# Reading an antibody interface with a STAS domain

Our target was a STAS domain-containing protein from Acetobacteraceae. Its site consisted of helical surfaces and neighbouring loops, and the binder was an antibody Fv.

Target sequence: MASVTLPERLDTSAAFALKSEIEQAVKNAGGEQVSLDASGVTYLGGLCLQVLLASRCPLVAPSEPVVEAYGLFGVSAYLTEPLAPLKE

Starting design: VH: EVQLVQSGAEVKKPGSSVKVSCKASGYTFNKYLISWVRQAPGQGLEWMGEIAPELDVSYYAQKFQGRVTITADESTSTAYMELSSLRSEDTAVYYCARAKDKDYPVFDYWGQGTLVTVSS VL: NFMLTQPHSVSESPGKTVTISCTRSSGNIGEGHVQWYQQRPGSAPTTVIYRNNERPSGVPDRFSGSIDSSSNSASLTISGLKTEDEADYYCQSLMPFMDFKVFGGGTKLTVL

Modelled complex:
Amino acid sequence: MASVTLPERLDTSAAFALKSEIEQAVKNAGGEQVSLDASGVTYLGGLCLQVLLASRCPLVAPSEPVVEAYGLFGVSAYLTEPLAPLKE
Amino acid sequence: EVQLVQSGAEVKKPGSSVKVSCKASGYTFNKYLISWVRQAPGQGLEWMGEIAPELDVSYYAQKFQGRVTITADESTSTAYMELSSLRSEDTAVYYCARAKDKDYPVFDYWGQGTLVTVSS
Amino acid sequence: NFMLTQPHSVSESPGKTVTISCTRSSGNIGEGHVQWYQQRPGSAPTTVIYRNNERPSGVPDRFSGSIDSSSNSASLTISGLKTEDEADYYCQSLMPFMDFKVFGGGTKLTVL
Repeated sequence: MASVTLPERLDTSAAFALKSEIEQAVKNAGGEQVSLDASGVTYLGGLCLQVLLASRCPLVAPSEPVVEAYGLFGVSAYLTEPLAPLKE
Repeated sequence: EVQLVQSGAEVKKPGSSVKVSCKASGYTFNKYLISWVRQAPGQGLEWMGEIAPELDVSYYAQKFQGRVTITADESTSTAYMELSSLRSEDTAVYYCARAKDKDYPVFDYWGQGTLVTVSS
Repeated sequence: NFMLTQPHSVSESPGKTVTISCTRSSGNIGEGHVQWYQQRPGSAPTTVIYRNNERPSGVPDRFSGSIDSSSNSASLTISGLKTEDEADYYCQSLMPFMDFKVFGGGTKLTVL
């Protein structure tokens, strides 16, 4: 299982780079699942949260700020079980 | 020159929905974020949500979660805000605003505003 | 999860200096940058200060911003007041963890 280590601060300014990094990791994984190591995240903005959800990649070891943000938006089920993969 | 031009005023009944458009020109649409901010008559500014068109993601203030949908159409350089289940307290001027810098939540250009009146 | 409180109104004579406060109810004002917007009647807001104390191009240097951590507040200071400065002024900051934008309640500036 390929892994991406998420940076400490995932605010609005990080959203474009975050999406690009995840997309590159998915391409490099060649169809294998990519996981996102969220253990070091101390700040999670709403735009980056939506990027994480849309990635359909599972989170590993989500930090307390990540858990709180997901709970706030009612998406805690996706902390370790991502949205269903897109078919095609 | 950068411009944000919004659709015209609307009168709506309670329980209905409204969709306001914001057409951008004078810059590369995908490179900037668009926020929506409203102002009830005689009241202050209230942030509703924001979209990153290039990323095709949006997020909303908790007060509006479940009632607001913010979208964008890159091909027409237009952002949209749709507010559902309208109530009289939703009567306001709705502004779109461009975020100047990805690093800071600064709104450097604003649309002219769209008055939405909700009455029975 | 915090509020930004501004005085409802302030007034001062032309040529004088006015300061508009923006007090954060919890947490630390220094956690986020504070922006200030000017809104004339019937018009959309415009930015007069961003990142606590920076001015956009075209904004006169008689507008200045500051942060005071001891009172947990930001201030907009306008020196050499002109009648054209009569407007509503809003502070704005960022809610931690979500990047939600929070506006102050607004201050009506009257120049008499």

Nobody measured binding here: every structure and outcome came from computational prediction. Antibody residues carry H: or L: for the heavy or light chain, numbered sequentially along each, and target residues have no prefix. Each design was built on and compared with the baseline, the best so far, and only improvements were carried forward.

## 1. Position L:32

With serine in place of L:Gly32, in CDR-L1, computed binding went up, and the substitution was kept. Neither residue touched the target consistently, although L:Phe97 gained a contact with Ala69. Serine may have acted indirectly by stiffening its loop.

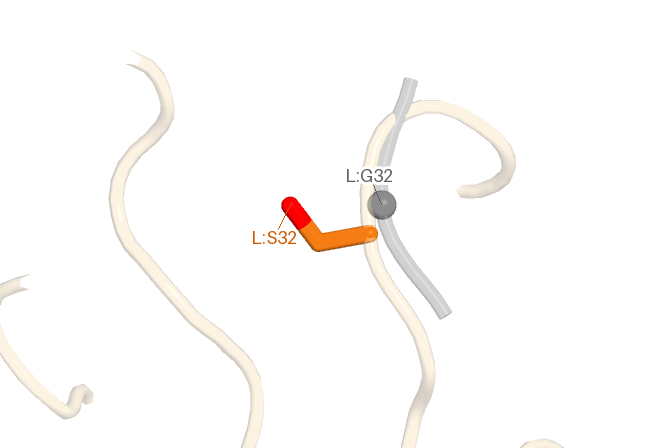
Serine (orange) in place of L:Gly32 (gray), with no target residue (blue in other close-ups) near enough to draw. These views use one predicted model apiece and draw its polar contacts as dashes; the description keeps to bonds found in a majority of the models.

## 2. Positions H:56 and L:98

Glycine in place of H:Asp56, with aspartate in place of L:Met98, was far inferior by the score. No reliable complex emerged. H:Asp56 had lacked steady contacts, whereas the methionine had rested against Ala69, Leu72 and Phe73. A charge probably suited that greasy patch poorly, though the glycine may have contributed.

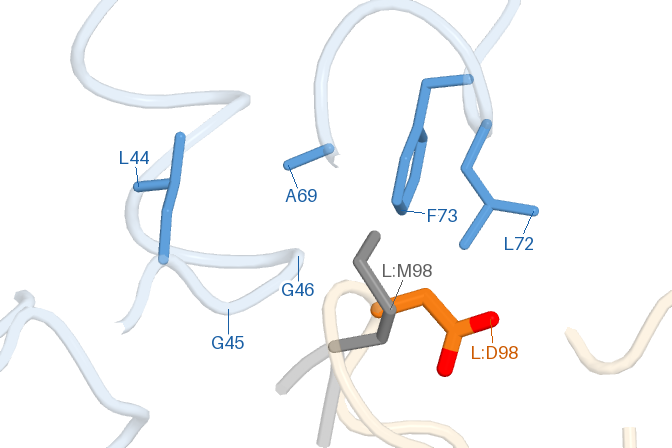
Aspartate in place of L:Met98, with the target's Gly46, Ala69, Leu72 and Phe73.

## 3. Positions H:54 and H:57

Next came methionine in place of H:Glu54 and phenylalanine in place of H:Val57, and the modelled interaction got much weaker. The glutamate had touched Phe16, and the valine Leu47, Gln50 and Val51; now the antibody's placement was uncertain. Perhaps the ring crowded that helix, but either substitution could have been responsible.

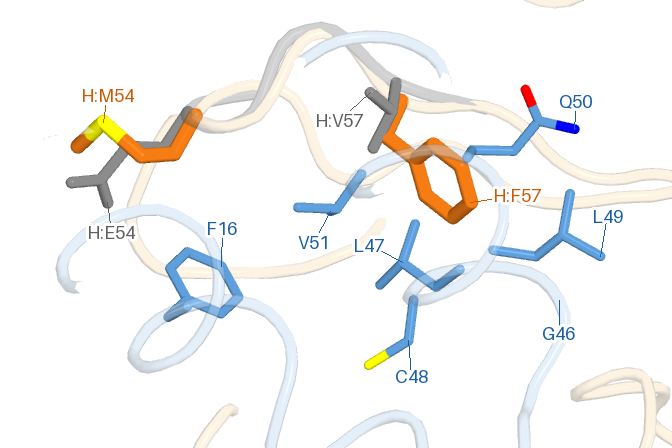
Methionine in place of H:Glu54 and phenylalanine in place of H:Val57, overlaid on the earlier pose near Phe16, Leu47, Gln50 and Val51.

## 4. Position L:99

Glycine in place of L:Asp99 sent computed binding sharply down. This CDR-L3 aspartate had hydrogen-bonded to Thr12, including its backbone, and to Tyr43, while lying against Tyr43 and Gly45. Glycine had no side chain to offer, which may explain why no dependable pose remained.

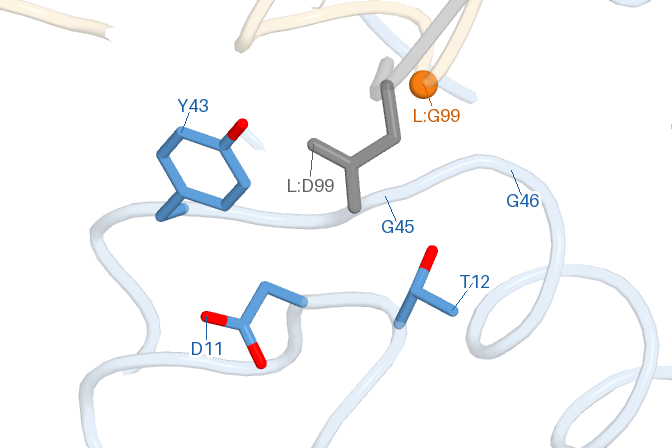
Glycine in place of L:Asp99, overlaid on the earlier pose near Thr12, Tyr43 and Gly45.

## 5. Position L:99

What about methionine in place of L:Asp99? It was far inferior by the score, with no credible docking. Methionine supplied bulk without the carboxylate's hydrogen bonding, suggesting that filling the space was insufficient.

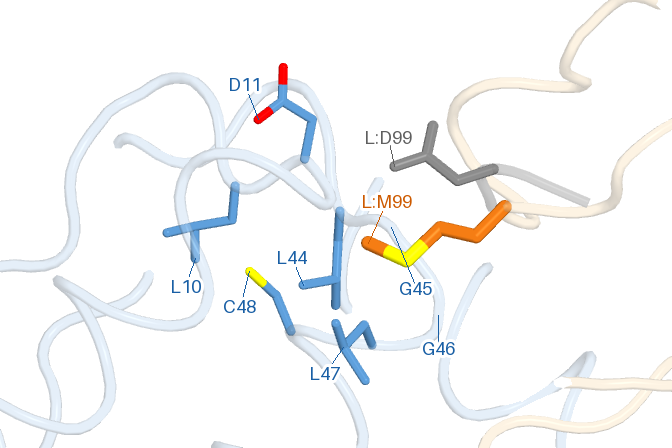
Methionine in place of L:Asp99, overlaid on the earlier pose near Asp11, Gly45 and Gly46.

## 6. Positions H:57 and H:101

With leucine in place of H:Val57 and asparagine in place of H:Asp101, the modelled interaction got stronger, and both entered the baseline. Leucine kept the contacts with Gln50 and Val51 but left Leu47, which also lost H:Leu33 and gained H:Leu55. In CDR-H3, aspartate had leaned on Phe16, while asparagine only grazed Thr12, Ser13 and Phe16. Rearranged packing or removal of a charge beside a ring could have helped; the two were not separated.

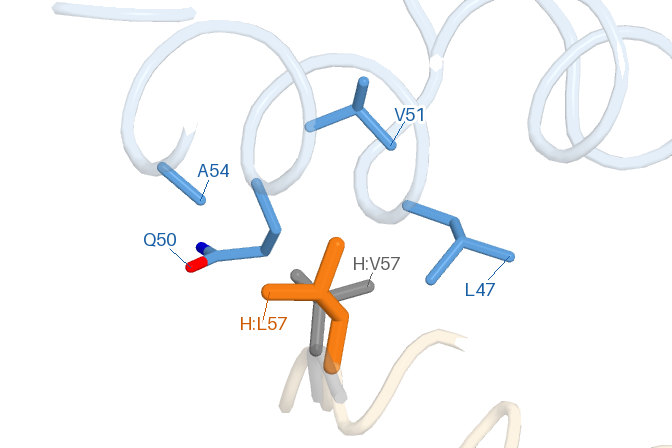
Leucine in place of H:Val57, with the target's Leu47, Gln50, Val51 and Ala54.

## 7. Position H:54

Computed binding went down with isoleucine in place of H:Glu54. The contact with Phe16 disappeared and, among other shifts, L:Phe97 left Glu68 and Ala69 while H:Trp47 met Phe73. Glutamate's flexible reach may have mattered more than added hydrophobicity.

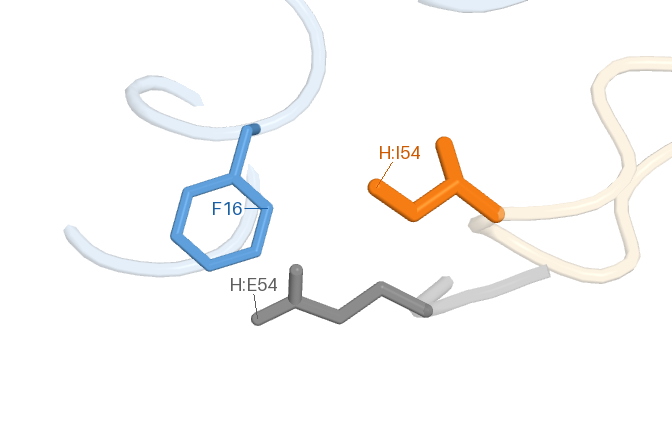
Isoleucine in place of H:Glu54, with the target's Phe16.

## 8. Position H:59

Lysine in place of H:Tyr59 made the modelled interaction much weaker. The tyrosine had covered Gly46 and Leu47, and without it the prediction found no convincing arrangement. A flexible, charged chain was presumably a poor replacement for a flat ring there.

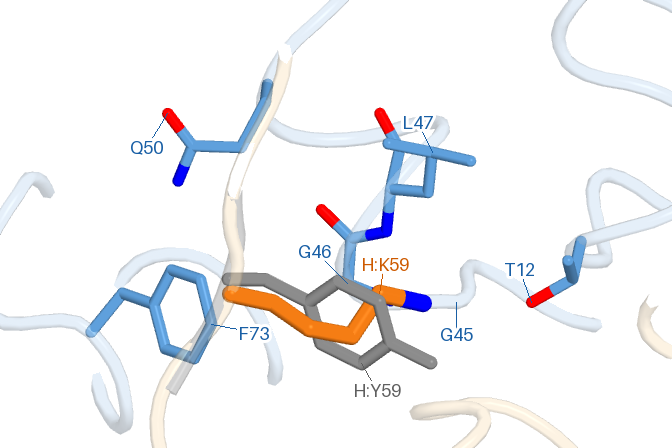
Lysine in place of H:Tyr59, overlaid on the earlier pose near Gly46 and Leu47.

## 9. Positions H:55 and H:57

This design had valine in place of H:Leu55 and isoleucine in place of H:Leu57, and it was far inferior by the score. H:Leu55 had spanned Ala15, Phe16, Lys19 and Leu47, and H:Leu57 had met Gln50 and Val51. The new complex was too uncertain to read. Branching nearer the backbone may have spoiled the fit at either position.

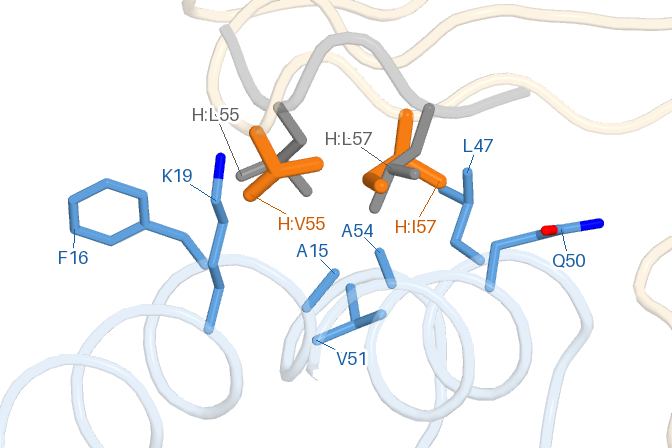
Valine in place of H:Leu55 and isoleucine in place of H:Leu57, with Phe16, Lys19, Leu47, Gln50 and Val51.

## 10. Position L:98

Phenylalanine in place of L:Met98 left computed binding essentially level, so methionine stayed. The backbone hydrogen bond to Gly46 and the contact with Leu72 survived, while the ring traded Phe73 for Ala69. Elsewhere, H:Gln62 gained packing against Leu72, and L:Phe97 left Glu68 and Ala69. Gains and losses apparently cancelled.

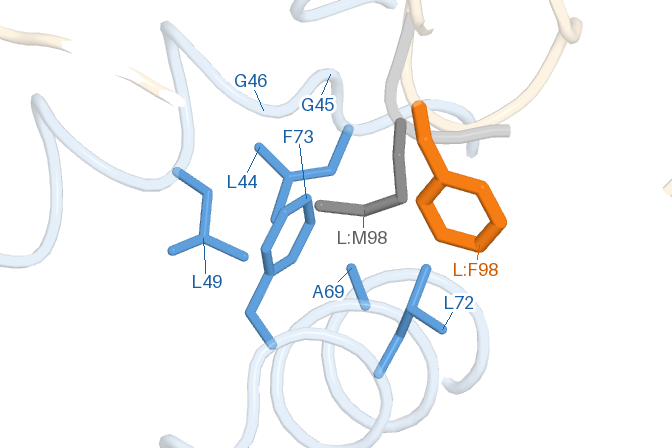
Phenylalanine in place of L:Met98, with Gly46, Ala69, Leu72 and Phe73.

## 11. Position L:99

With leucine in place of L:Asp99, computed binding fell steeply, and no trustworthy pose was found. Leucine roughly matched aspartate's shape but could not hydrogen-bond through its side chain to Thr12 or Tyr43, pointing again to a need for polar chemistry.

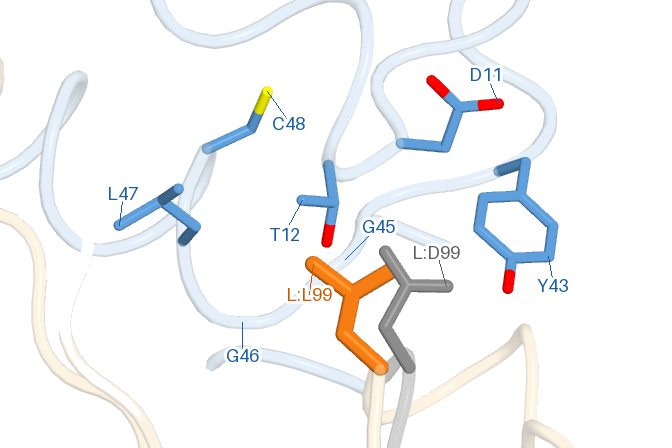
Leucine in place of L:Asp99, overlaid on the earlier pose near Thr12, Tyr43 and Gly45.

## 12. Position L:94

Glycine in place of L:Leu94 weakened the modelled interaction greatly. Leucine had only brushed Tyr43, and glycine made no lasting contact. Yet L:Met98 lost its backbone bond to Gly46 and H:Leu55 left Lys19, while other heavy-chain contacts formed. The leucine probably supported the shape of CDR-L3.

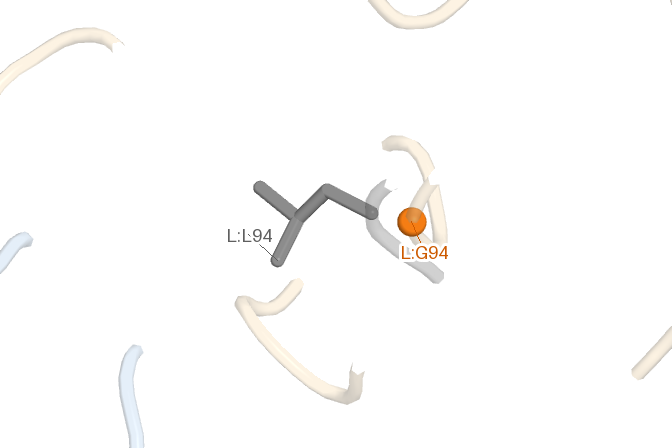
Glycine in place of L:Leu94, with the old binder overlaid on the new pose and no target residue near enough to draw.

## 13. Position L:98

Tyrosine in place of L:Met98 was superior by the score and joined the baseline. It retained the Gly46 backbone bond and the contacts with Leu72 and Phe73, and added Ala69. L:Phe100 also reached Leu72, although H:Gln62 lost its hydrogen bond there and L:Phe97 left Glu68 and Ala69. Unlike phenylalanine, tyrosine reached Ala69 without giving up Phe73, which may explain its advantage.

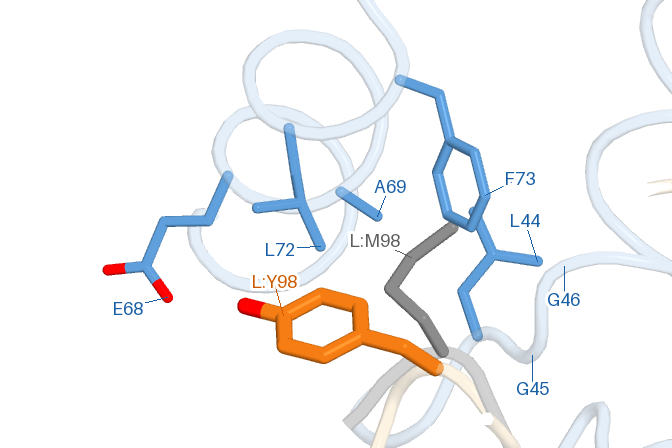
Tyrosine in place of L:Met98, with Gly46, Ala69, Leu72 and Phe73.

## 14. Positions H:59 and L:96

Pairing phenylalanine in place of H:Tyr59 with valine in place of L:Pro96 drove computed binding far down. Phenylalanine kept Gly46 and Leu47 and added Phe73, while valine settled against Tyr43, which proline had only skimmed. These contacts did not explain the drop. Losing the hydroxyl or proline's rigidity might have been responsible.

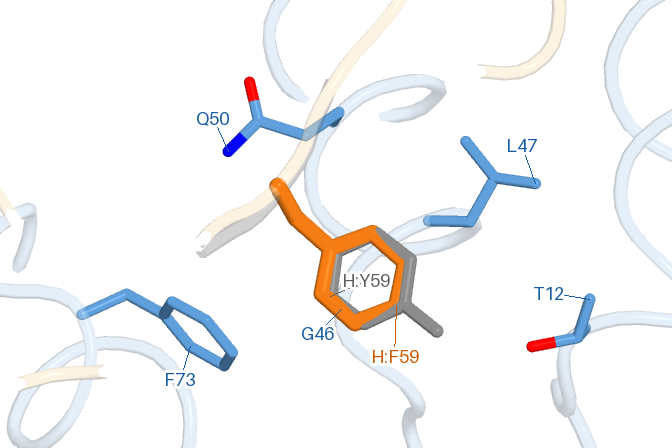
Phenylalanine in place of H:Tyr59, with Gly46, Leu47 and Phe73.

## 15. Position H:57

With threonine in place of H:Leu57, the modelled interaction became much weaker. Threonine still met Gln50 but exchanged Val51 for Leu47. A shorter, more polar side chain probably covered this helix less well.

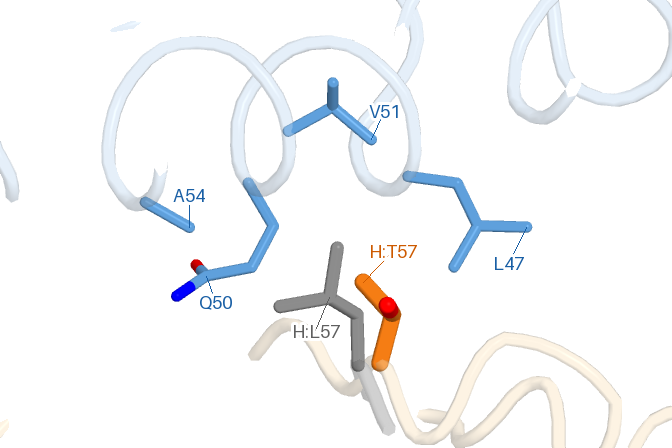
Threonine in place of H:Leu57, with Leu47, Gln50, Val51 and Ala54.

## 16. Position H:55

Threonine in place of H:Leu55 was far inferior by the score. Broad packing across Ala15, Phe16, Lys19 and Leu47 dwindled to glancing contact with Phe16 and Lys19. New contacts appeared around Leu72 and Phe73, but L:Phe97 lost its backbone hydrogen bond to Tyr43. Threonine seemed too small and polar for this surface.

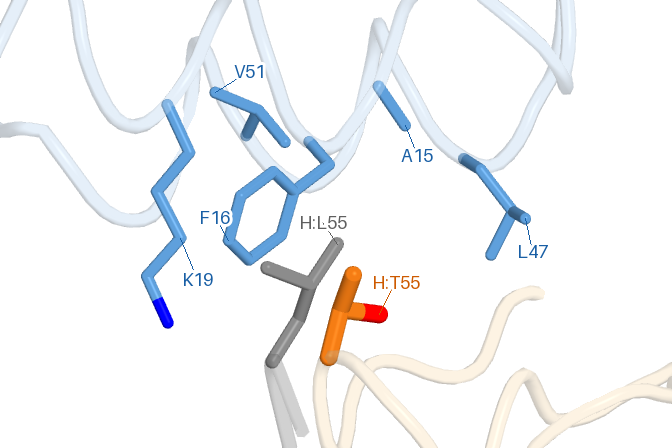
Threonine in place of H:Leu55, with Ala15, Phe16, Lys19 and Leu47.

## What the predictions favored

Design 13 was the best overall, far superior to the start by the score. It carried L:Ser32, H:Leu57, H:Asn101 and L:Tyr98.

Final design: VH: EVQLVQSGAEVKKPGSSVKVSCKASGYTFNKYLISWVRQAPGQGLEWMGEIAPELDLSYYAQKFQGRVTITADESTSTAYMELSSLRSEDTAVYYCARAKNKDYPVFDYWGQGTLVTVSS VL: NFMLTQPHSVSESPGKTVTISCTRSSGNIGESHVQWYQQRPGSAPTTVIYRNNERPSGVPDRFSGSIDSSSNSASLTISGLKTEDEADYYCQSLMPFYDFKVFGGGTKLTVL

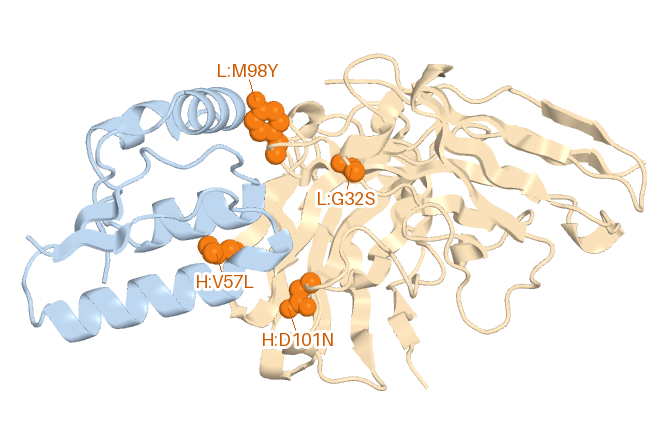
The final complex, with the target pale blue, the binder pale orange and side chains that differ from the start as orange spheres.

So what did this target want? In CDR-L3, the predictions favored aspartate at L:99, hydrogen-bonding to Thr12 and Tyr43, and tyrosine at L:98, covering Ala69, Leu72 and Phe73 with its backbone bonded to Gly46. In CDR-H2, they favored leucines at H:55 and H:57 against the helices, glutamate at H:54 beside Phe16, and tyrosine at H:59 over Gly46 and Leu47. L:Ser32 and L:Leu94 were preferred despite little or no contact, perhaps as loop supports.

The things to avoid, by these predictions, were glycine or hydrophobic residues at L:99, threonine at H:55 or H:57, isoleucine at H:54, lysine at H:59 and glycine at L:94.